Researcher: The target is a nitroreductase domain-containing protein from Bacteroidota, possibly just one domain of it: MKKNNRRFFLKNITFAAFSLSFFSPFKSIFGTANNLPPSWIELLEIAKWAPTIHNLQPQKLKIISKTEAHLFYNPKRLLPIGDPQSVFATVAMGIFIEYLSIAAGHFGYEVNLIETFEDISINQSEDKLFGRLKLSKRTKKEPLDRSLITKRRTSRRKYNGKPVSNHLLKSLENENAKFNNEFFHTSEKKSIDLIKKINQEALFDDLDNTPIRKELDNLFRYNKKNAESKKDGLWAKCMGFSGMLLKSVFQNHEKWTKGINKILLKETYMSSFQGTSTVGWFGGDFKNTIDYLNCGKMMARCWLLITKEGAFIQPFGSLVTNEKANKKINSVFTQPTGEKEIWMIFRLGYSKEPAKSFRLATQDYLINS

The starting design is a 73-residue minibinder: SRKERLIKLLRRLEEGAPEEEKEQIRYAIRLVRNVSDDNYKTLVKWIVGELTRDDDDVDEDEAEKIAKRILNS

This is the structural model for those sequences.
């Protein structure tokens, strides 16, 4: 046997043994299955994958007992320019609570918000108590599997044009009705093209708004190393843009405001929406914290229904938050009944698997004491 | 010239590209022909960004290196 073959063999054995020890499951059985309440840490490990505005992850838990936790928010992880009344931070809090409850459903339990305090506000210097959570046994089985929470993705990639099923559309309609919301959608090419154009105008209007642009520049993660280190914000890979290009747009904005460069940026934006077969929107009561939490719970469940069908969404946040664009879109969209408002607009469809955003370590969501 | 070298690179990329991608590359070539010296760097970043952003085989660091190599050539 030649010495080179022996050396190569020993190298590969050492590497394989090292890999095997890291791939060993750490599955240990703590107590009896489904007869014990889950820990808050187990629930948080799943629910931290909830979407938050710009992946800011403001939610925190203080564990009080096996069945009670206090829900706080970190005001430094709010969005003072883009979400000055913390409306969408509150929607995201509703998503987080619902995913805690769906995660608890694996064990036959649920999580309920039993008390709220002051509204979420940017005018805080320290972590602020928002509400109280109670873990209790379910009377009805949770139909949504917790694995959908970690599978869920926003996709800002090109879609493939495949229409979504009538089953999914009906599921979204039914879920909206359970939450006193209304689901609308269109697959008409003229309507989708108009929506894309209005959304493009909104994004350029926001780019011309220096406070908004500077806030976003601080939240973009222009490469993987920065995104992985920060574990928050808008990673360019998840945004579907080159980090190099996105950095130039936000840090050298003047280069992109006129001439051929503006045209090129518009084309980059429009090409992102290729293959969009469906645009959907939600209408609901949207006046106060209770409304925002209800909308968040519904959105949480709708997103898992979409994920279960193998589909993705991309929210059109600027169509809701940009005042000019919102007026235009409301003049052409089917309006919800009564005093309900359109609060969420999105494209819905299929794409290649998008990049997965990062999350803080579970420990960083805990208030120590 | 740097423009001519970039155009040559893009034509080679066009030859290997699927038919549905060829028009995007031809458009990039037309842009390079007409770009001012003041805008060349910005256009290179745009072209490399557009050609790589949906390519799972080219990560962000590789795209940036490609753009730098083009700009330094």
């Amino acid at each position: 046997m030649k010495k080179n073959n022996r050396r190569f063999f020993l190298k590969n054995i050492t590497f394989a043994a090292f890999s095997l020890s890291f791939f060993s499951p750490f599955k240990s059985i703590f107590g009896t299955a489904n007869n014990l309440p889950p820990s808050w840490i187990e629930l948080l490990e799943i629910a931290k994958w909830a979407p938050t505005i710009h992946n800011l992850q403001p939610q925190k838990l203080k564990i009080i007992s096996k069945t009670e936790a206090h829900l706080f928010y970190n005001p430094k992880r709010l969005l003072p320019i883009g979400d000055p009344q913390s409306v969408f931070a509150t929607v995201a809090m509703g998503i987080f609570i619902e995913y805690l409850s769906i995660a608890a459903g694996h064990f036959g339990y649920e999580v309920n918000l039993i008390e709220t305090f002051e509204d979420i506000s940017i005018n805080q210097s320290e972590d602020k108590l928002f509400g109280r959570l109670k873990l209790s046994k379910r009377t009805k089985k949770e139909p949504l599997d917790r694995s959908l929470i970690t599978k869920r993705r926003t996709s800002r990639r090109k879609y493939n044009g495949k229409p979504v099923s009538n089953h999914l559309l009906k599921s979204l309609e039914n879920e909206n009705a359970k939450f006193n919301n209304e689901f609308f959608h269109t697959s008409e090419k003229k309507s989708i093209d108009l929506i894309k154009k209005i959304n493009q105008e909104a994004l350029f209007d926001d780019l011309d708004n220096t406070p908004i642009r500077k806030e976003l520049d601080n939240l973009f993660r222009y490469n993987k190393k920065n995104a992985e280190s920060k574990k928050d914000g808008l990673w360019a890979k998840c945004m579907g843009f080159s980090g190099m290009l996105l950095k130039s747009v936000f840090q050298n904005h003047e280069k992109w405001t006129k001439g051929i460069n503006k045209i090129l940026l518009k084309e980059t934006y429009m090409s992102s929406f290729q293959g969009t077969s469906t645009v959907g929107w939600f209408g609901g009561d949207f006046k106060n914290t209770i409304d925002y939490l209800n909308c968040g719970k519904m959105m949480a469940r709708c997103w898992l229904l979409i994920t279960k069908e193998g589909a993705f969404i991309q929210p059109f946040g600027s169509l809701v938050t940009n005042e000019k664009a919102n007026k235009k879109i409301n003049s052409v969209f089917t309006q919800p009944t009564g005093e309900k408002e359109i609060w969420m607009i999105f494209r819905l469809g299929y794409s290649k698997e998008p990049a997965k955003s990062f999350r803080l370590a579970t420990q960083d969501y805990l208030i120590n004491s | 010239s740097r423009k001519e070298r970039l155009i040559k690179l893009l034509r080679r990329l066009e030859e290997g590209a699927p038919e549905e991608e060829k028009e995007q590359i031809r458009y990039a070539i037309r842009l390079v022909r007409n770009v001012s010296d003041d805008n060349y760097k910005t256009l290179v970043k745009w072209i490399v960004g557009e050609l790589t952003r949906d390519d799972d085989d080219v990560d962000e660091d590789e795209a940036e290196k490609i753009a730098k190599r083009i700009l330094n050539s």

Where does it sit?

Modeller: Mainly against a helical region, where the target's hydrophobic Met244, Leu245, Trp256 and Leu264 lie alongside polar residues and loops. All structures and outcomes here are computed from models of the interface, and none is measured.

Researcher: Each mutant is compared with its parent, the best design so far. What does L31K do to complex formation?

Modeller: It is predicted to disfavour it strongly. In the parent, Leu31 of helix 2 rests against the target's Ile260 and Leu264. The mutant cannot be placed reliably, so its contacts are unknown, but a charge probably suits that hydrophobic surface poorly.

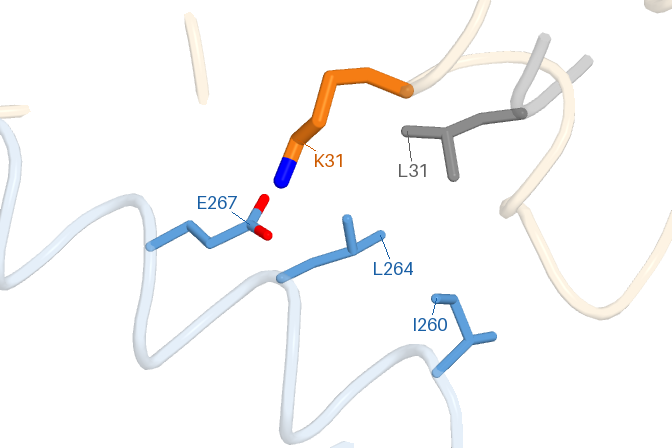
L31K laid onto the parent's pose, with the old side chain gray, the new one orange, and target Ile260, Leu264 and Glu267 blue. In every panel, a dashed line is a polar contact in that particular model; only those that persist from model to model count as bonds in the text.

Researcher: Is W46Y favourable for binding?

Modeller: It is predicted to be unfavourable. On helix 3, either ring touches the target's Leu245, Trp256 and Leu264, and hydrogen-bonds to Thr268 and the Leu264 backbone. The mutant even adds contacts elsewhere, so the contacts don't explain the loss. Perhaps the larger tryptophan fills the space better.

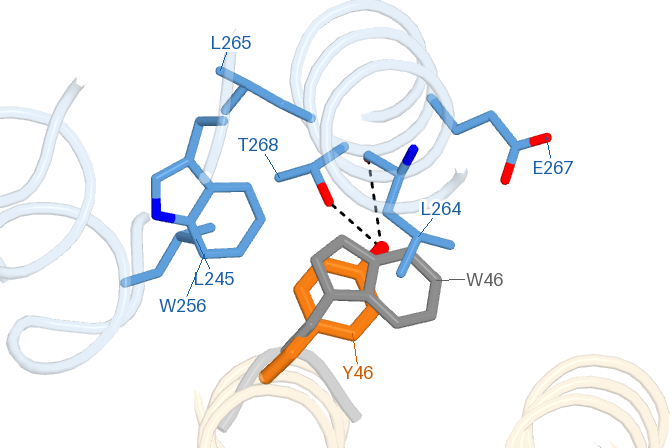
W46Y among target Leu245, Trp256, Leu264 and Thr268.

Researcher: Does E60Q make a better binder?

Modeller: Yes, in the predictions, and it becomes the parent. Glu60 of helix 4 contacts the target's Asn223, Lys224 and Trp235. Gln60 instead nestles against Tyr222, Asn223, Gly243 and Met244, hydrogen-bonding to Asn223. As the binder shifts, its Asp59 reaches target Asn223 and Lys224, while its Asp54 and Asp56 give up bonds to target Arg157. A neutral amide may be easier to bury here than a carboxylate.

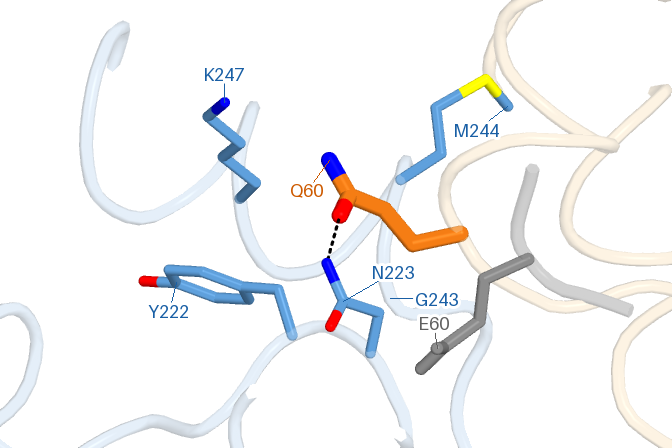
E60Q, with the old binder laid onto the new pose, near target Tyr222, Asn223, Gly243 and Met244.

Researcher: How does D55N affect complex formation?

Modeller: The complex is predicted to be disfavoured. The binder's loop residue Asp55 only grazes target Lys237, and asparagine finds no lasting partner. The binder moves, regaining bonds to target Arg157 but losing the Asp59 contacts and the one between its Gln60 and target Tyr222. The cost may therefore be indirect.

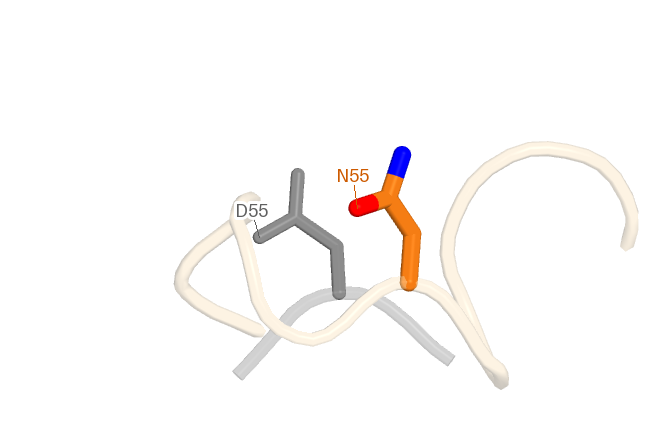
D55N, with no target residue near enough to draw.

Researcher: Is R53L favourable or unfavourable?

Modeller: Strongly unfavourable for predicted binding. From the binder's loop, Arg53 lies against target Phe241 and hydrogen-bonds to Ser271, Ser272 and the Gly240 backbone. Leucine touches Gly240 and Phe241, but its side chain cannot make those bonds, and the shifted binder also loses hydrogen bonds to target Asn223 and Lys224. This spot seems to need a polar or charged group.

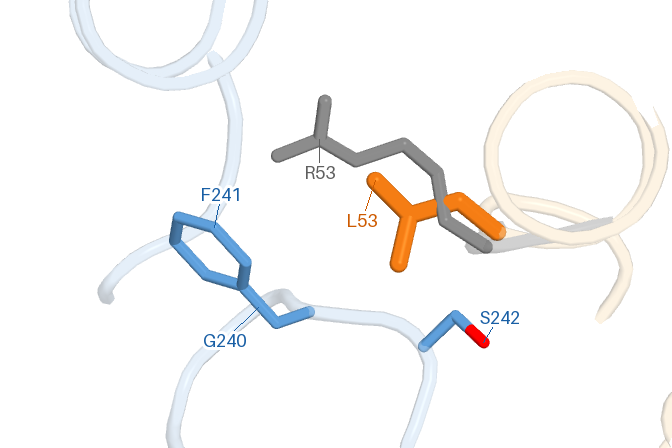
R53L beside target Gly240, Phe241 and Ser242.

Researcher: Do T42S and K45I together improve the binder?

Modeller: Yes, they are predicted to, and both helix 3 mutations carry forward. Thr42 touches the target's Trp256 and Asn261, whereas Ser42 touches Lys255 and Trp256 and hydrogen-bonds to Asn261. The binder's Asp38 and Asn39 also gain bonds to Lys255. Where Lys45 meets only target Met244, Ile45 reaches Leu245 too, plausibly a better match for that hydrophobic pair. This mutant alone cannot divide the credit.

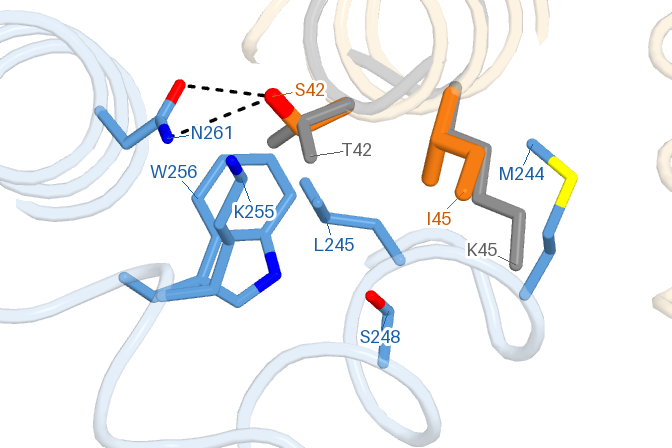
T42S and K45I with target Met244, Leu245, Lys255, Trp256 and Asn261.

Researcher: What do G49L and E64M do to complex formation?

Modeller: They are expected to hinder it greatly. Gly49 of helix 3 just brushes the target's Ser242 and Met244, while leucine presses against Ser242. Residue 64, on helix 4, touches Met244 either way. The binder shifts and gains some contacts, but loses its bonds to target Lys255 and its Leu31 contact with target Leu264. Leucine may crowd a close approach, though neither mutation is tested alone.

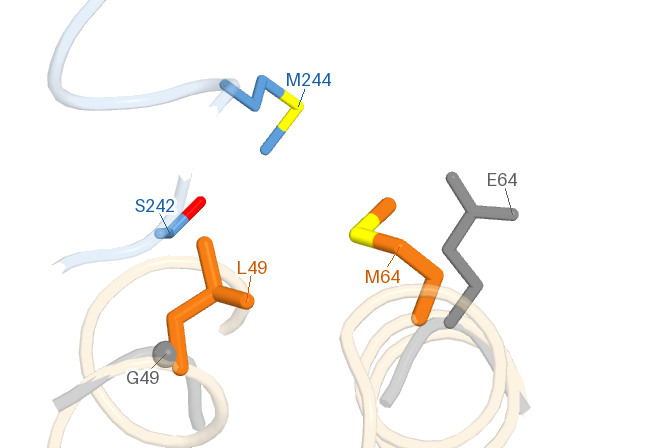
G49L and E64M near target Ser242 and Met244.

Researcher: Is D38E with Q60E favourable for binding?

Modeller: Unfavourable, as modelled. Residue 38 of helix 3 bonds to target Lys255 through its backbone, with either side chain. Glu60 leaves the target's Tyr222, Gly243 and Met244 for bonds to Trp235 and Lys237, and the binder trades its Asp59 contacts for bonds to target Arg157. Given the E60Q result, the reversal is the likelier cause.

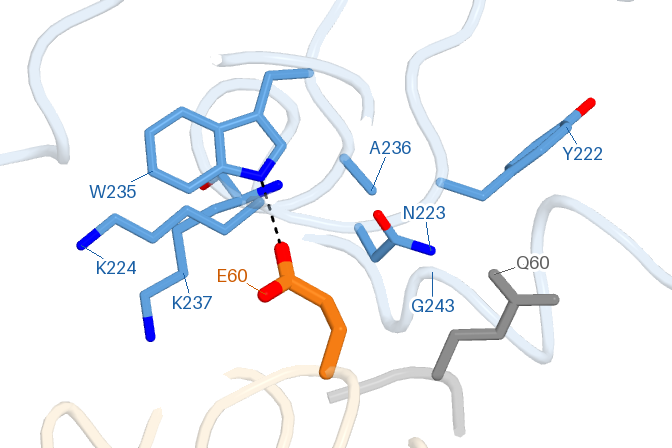
Q60E with target Tyr222, Asn223, Trp235 and Lys237.

Researcher: Does I45P make a better binder?

Modeller: No, a far worse one is predicted. Ile45 sits against target Met244 and Leu245, while the proline mutant has no dependable placement. Proline lacks the backbone NH that a helix uses, so it probably distorts helix 3.

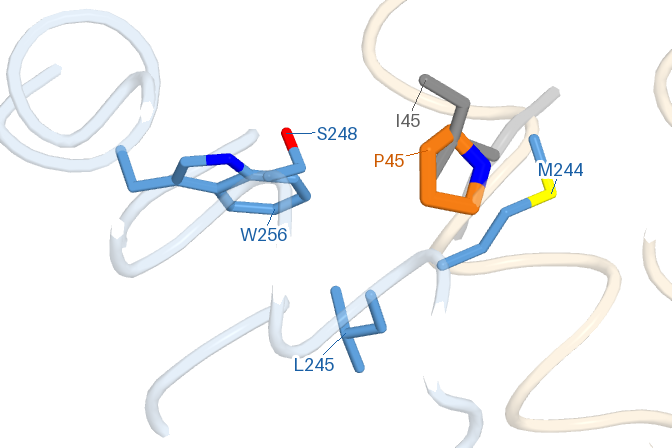
I45P near target Met244, Leu245, Ser248 and Trp256.

Researcher: How does complex formation respond to S73Y?

Modeller: It is predicted to be essentially unaffected, so the parent stays. At the binder's C-terminus, neither serine nor tyrosine keeps hold of the target.

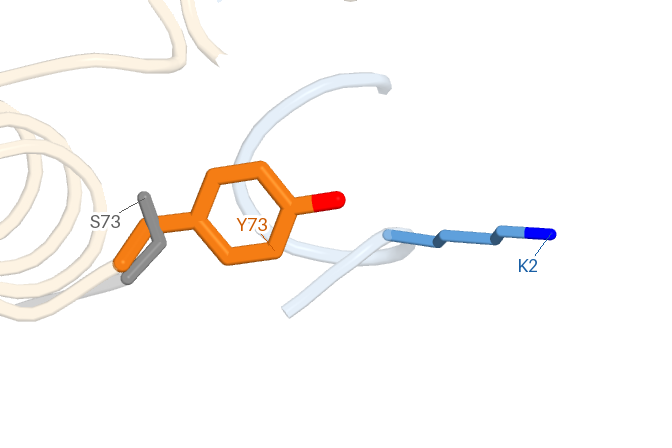
S73Y with target Lys2.

Researcher: Does D54Q help or hurt binding?

Modeller: It is predicted to hurt. In the parent, loop residue Asp54 forms a salt bridge with target Arg157, which Gln54 replaces with a backbone hydrogen bond. The binder's Asp56 takes over the bridge, but the pose changes, separating its Trp46 from target Leu245 and removing the Asp59 contacts. The charge at 54 may help hold the parent's orientation.

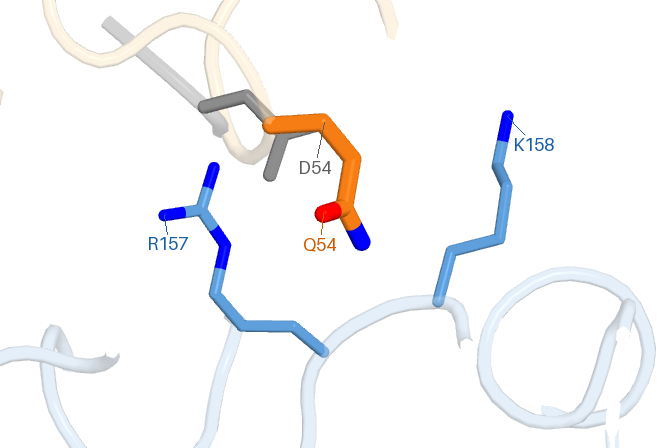
D54Q beside target Arg157 and Lys158.

Researcher: Is the binder better with R53K?

Modeller: No, it is predicted to be about the same, and arginine stays. Lysine lies against target Ser242, giving up arginine's contact with Phe241 and its hydrogen bonds to Gly240, Thr268, Ser271 and Ser272. Those bonds therefore look dispensable. Taken with the leucine result, this suggests that a long, positively charged side chain is what matters.

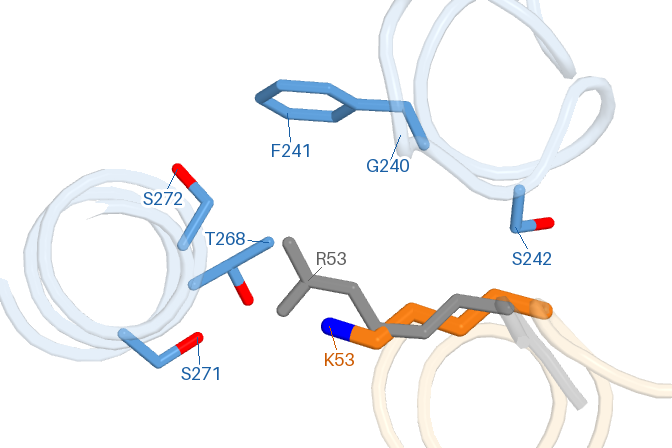
R53K among target Gly240, Phe241, Ser242, Thr268, Ser271 and Ser272.

Researcher: What does S42T do to complex formation?

Modeller: No real change is predicted, so serine remains. Threonine still touches the target's Trp256 and Asn261, though the binder's contacts with target Lys255 disappear. Since undoing T42S makes so little difference, K45I probably supplies the gain from that pair.

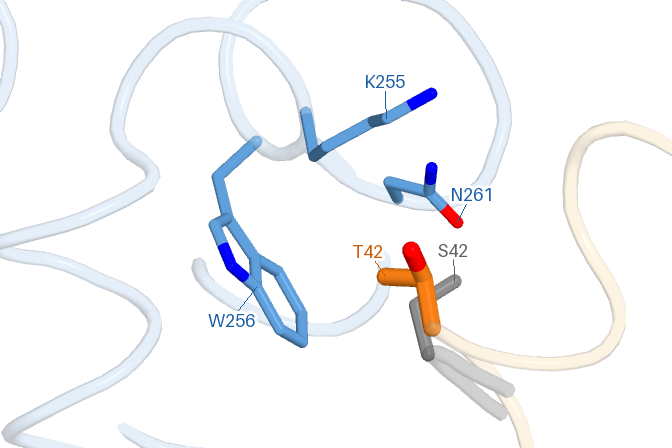
S42T beside target Lys255, Trp256 and Asn261.

Researcher: Are L9G and D61N together favourable or unfavourable?

Modeller: Neither; the prediction looks neutral, and they aren't kept. Position 9 in helix 1 has no persistent target contact before or after, and position 61 in helix 4 only skims target Asn223 either way. Glycine could still destabilise the helix, which an assessment of the interface may miss.

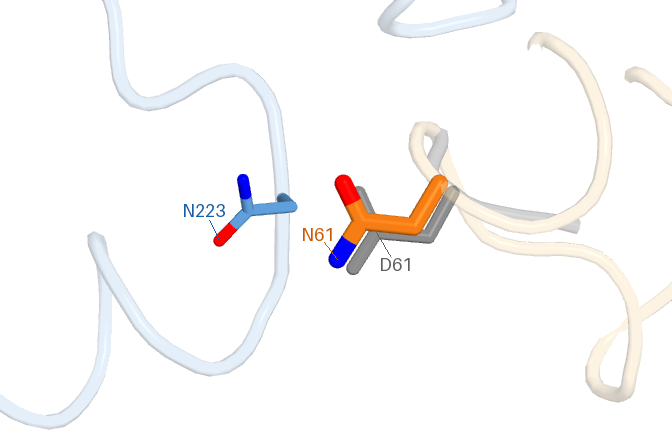
D61N near target Asn223.

Researcher: Do Q60E and R69D make a better binder?

Modeller: No, a worse one is expected. Position 69 of helix 4 stays clear of the target with either side chain. Glu60 again abandons target Tyr222, Gly243 and Met244, now bonding to Trp235 and the Lys224 backbone, and the binder again exchanges its Asp59 contacts for bonds to target Arg157. That fits a preference for glutamine, although R69D may contribute.

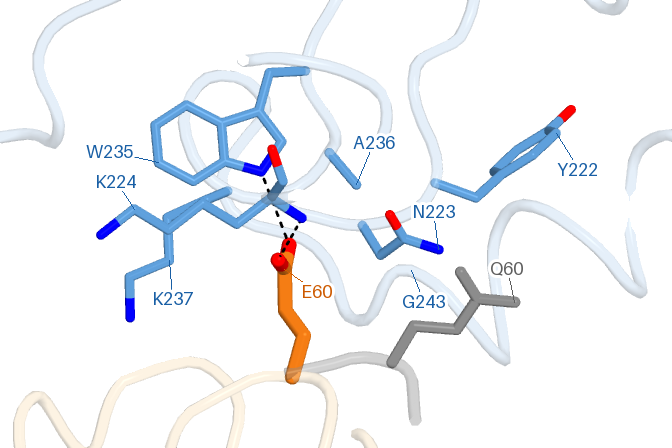
Q60E with target Tyr222, Asn223, Lys224 and Trp235.

Researcher: Which design is best overall?

Modeller: The one carrying T42S, K45I and E60Q. It is predicted to bind far better than the start, with a confidently modelled interface: SRKERLIKLLRRLEEGAPEEEKEQIRYAIRLVRNVSDDNYKSLVIWIVGELTRDDDDVDQDEAEKIAKRILNS

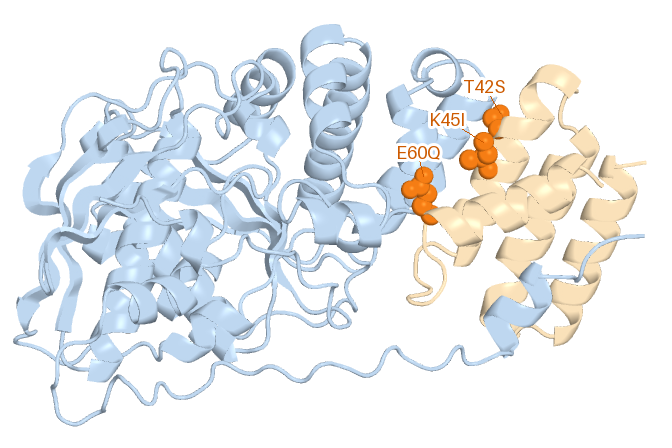
The final complex, with the target pale blue, the binder pale orange and the side chains changed by T42S, K45I and E60Q as orange spheres.

Researcher: What does this target want from a binder?

Modeller: The predictions favour a hydrophobic centre, with the binder's Leu31, Ile45 and large Trp46 covering the target's Met244, Leu245, Trp256 and Leu264. Around it, they favour neutral glutamine at binder position 60 beside target Asn223, arginine or lysine at 53, and aspartates at 54 and 55, the former paired with target Arg157. Binder position 42 accepts serine or threonine, and the changes tried at 9, 61 and 73 matter little.

They argue against lysine at 31, proline at 45, leucine at 53, glutamate at 60, and the combination of Leu49 with Met64. They also warn against gaining bonds to target Arg157 at the expense of the binder's hold near target Asn223, since every mutant making that trade is predicted to bind less well.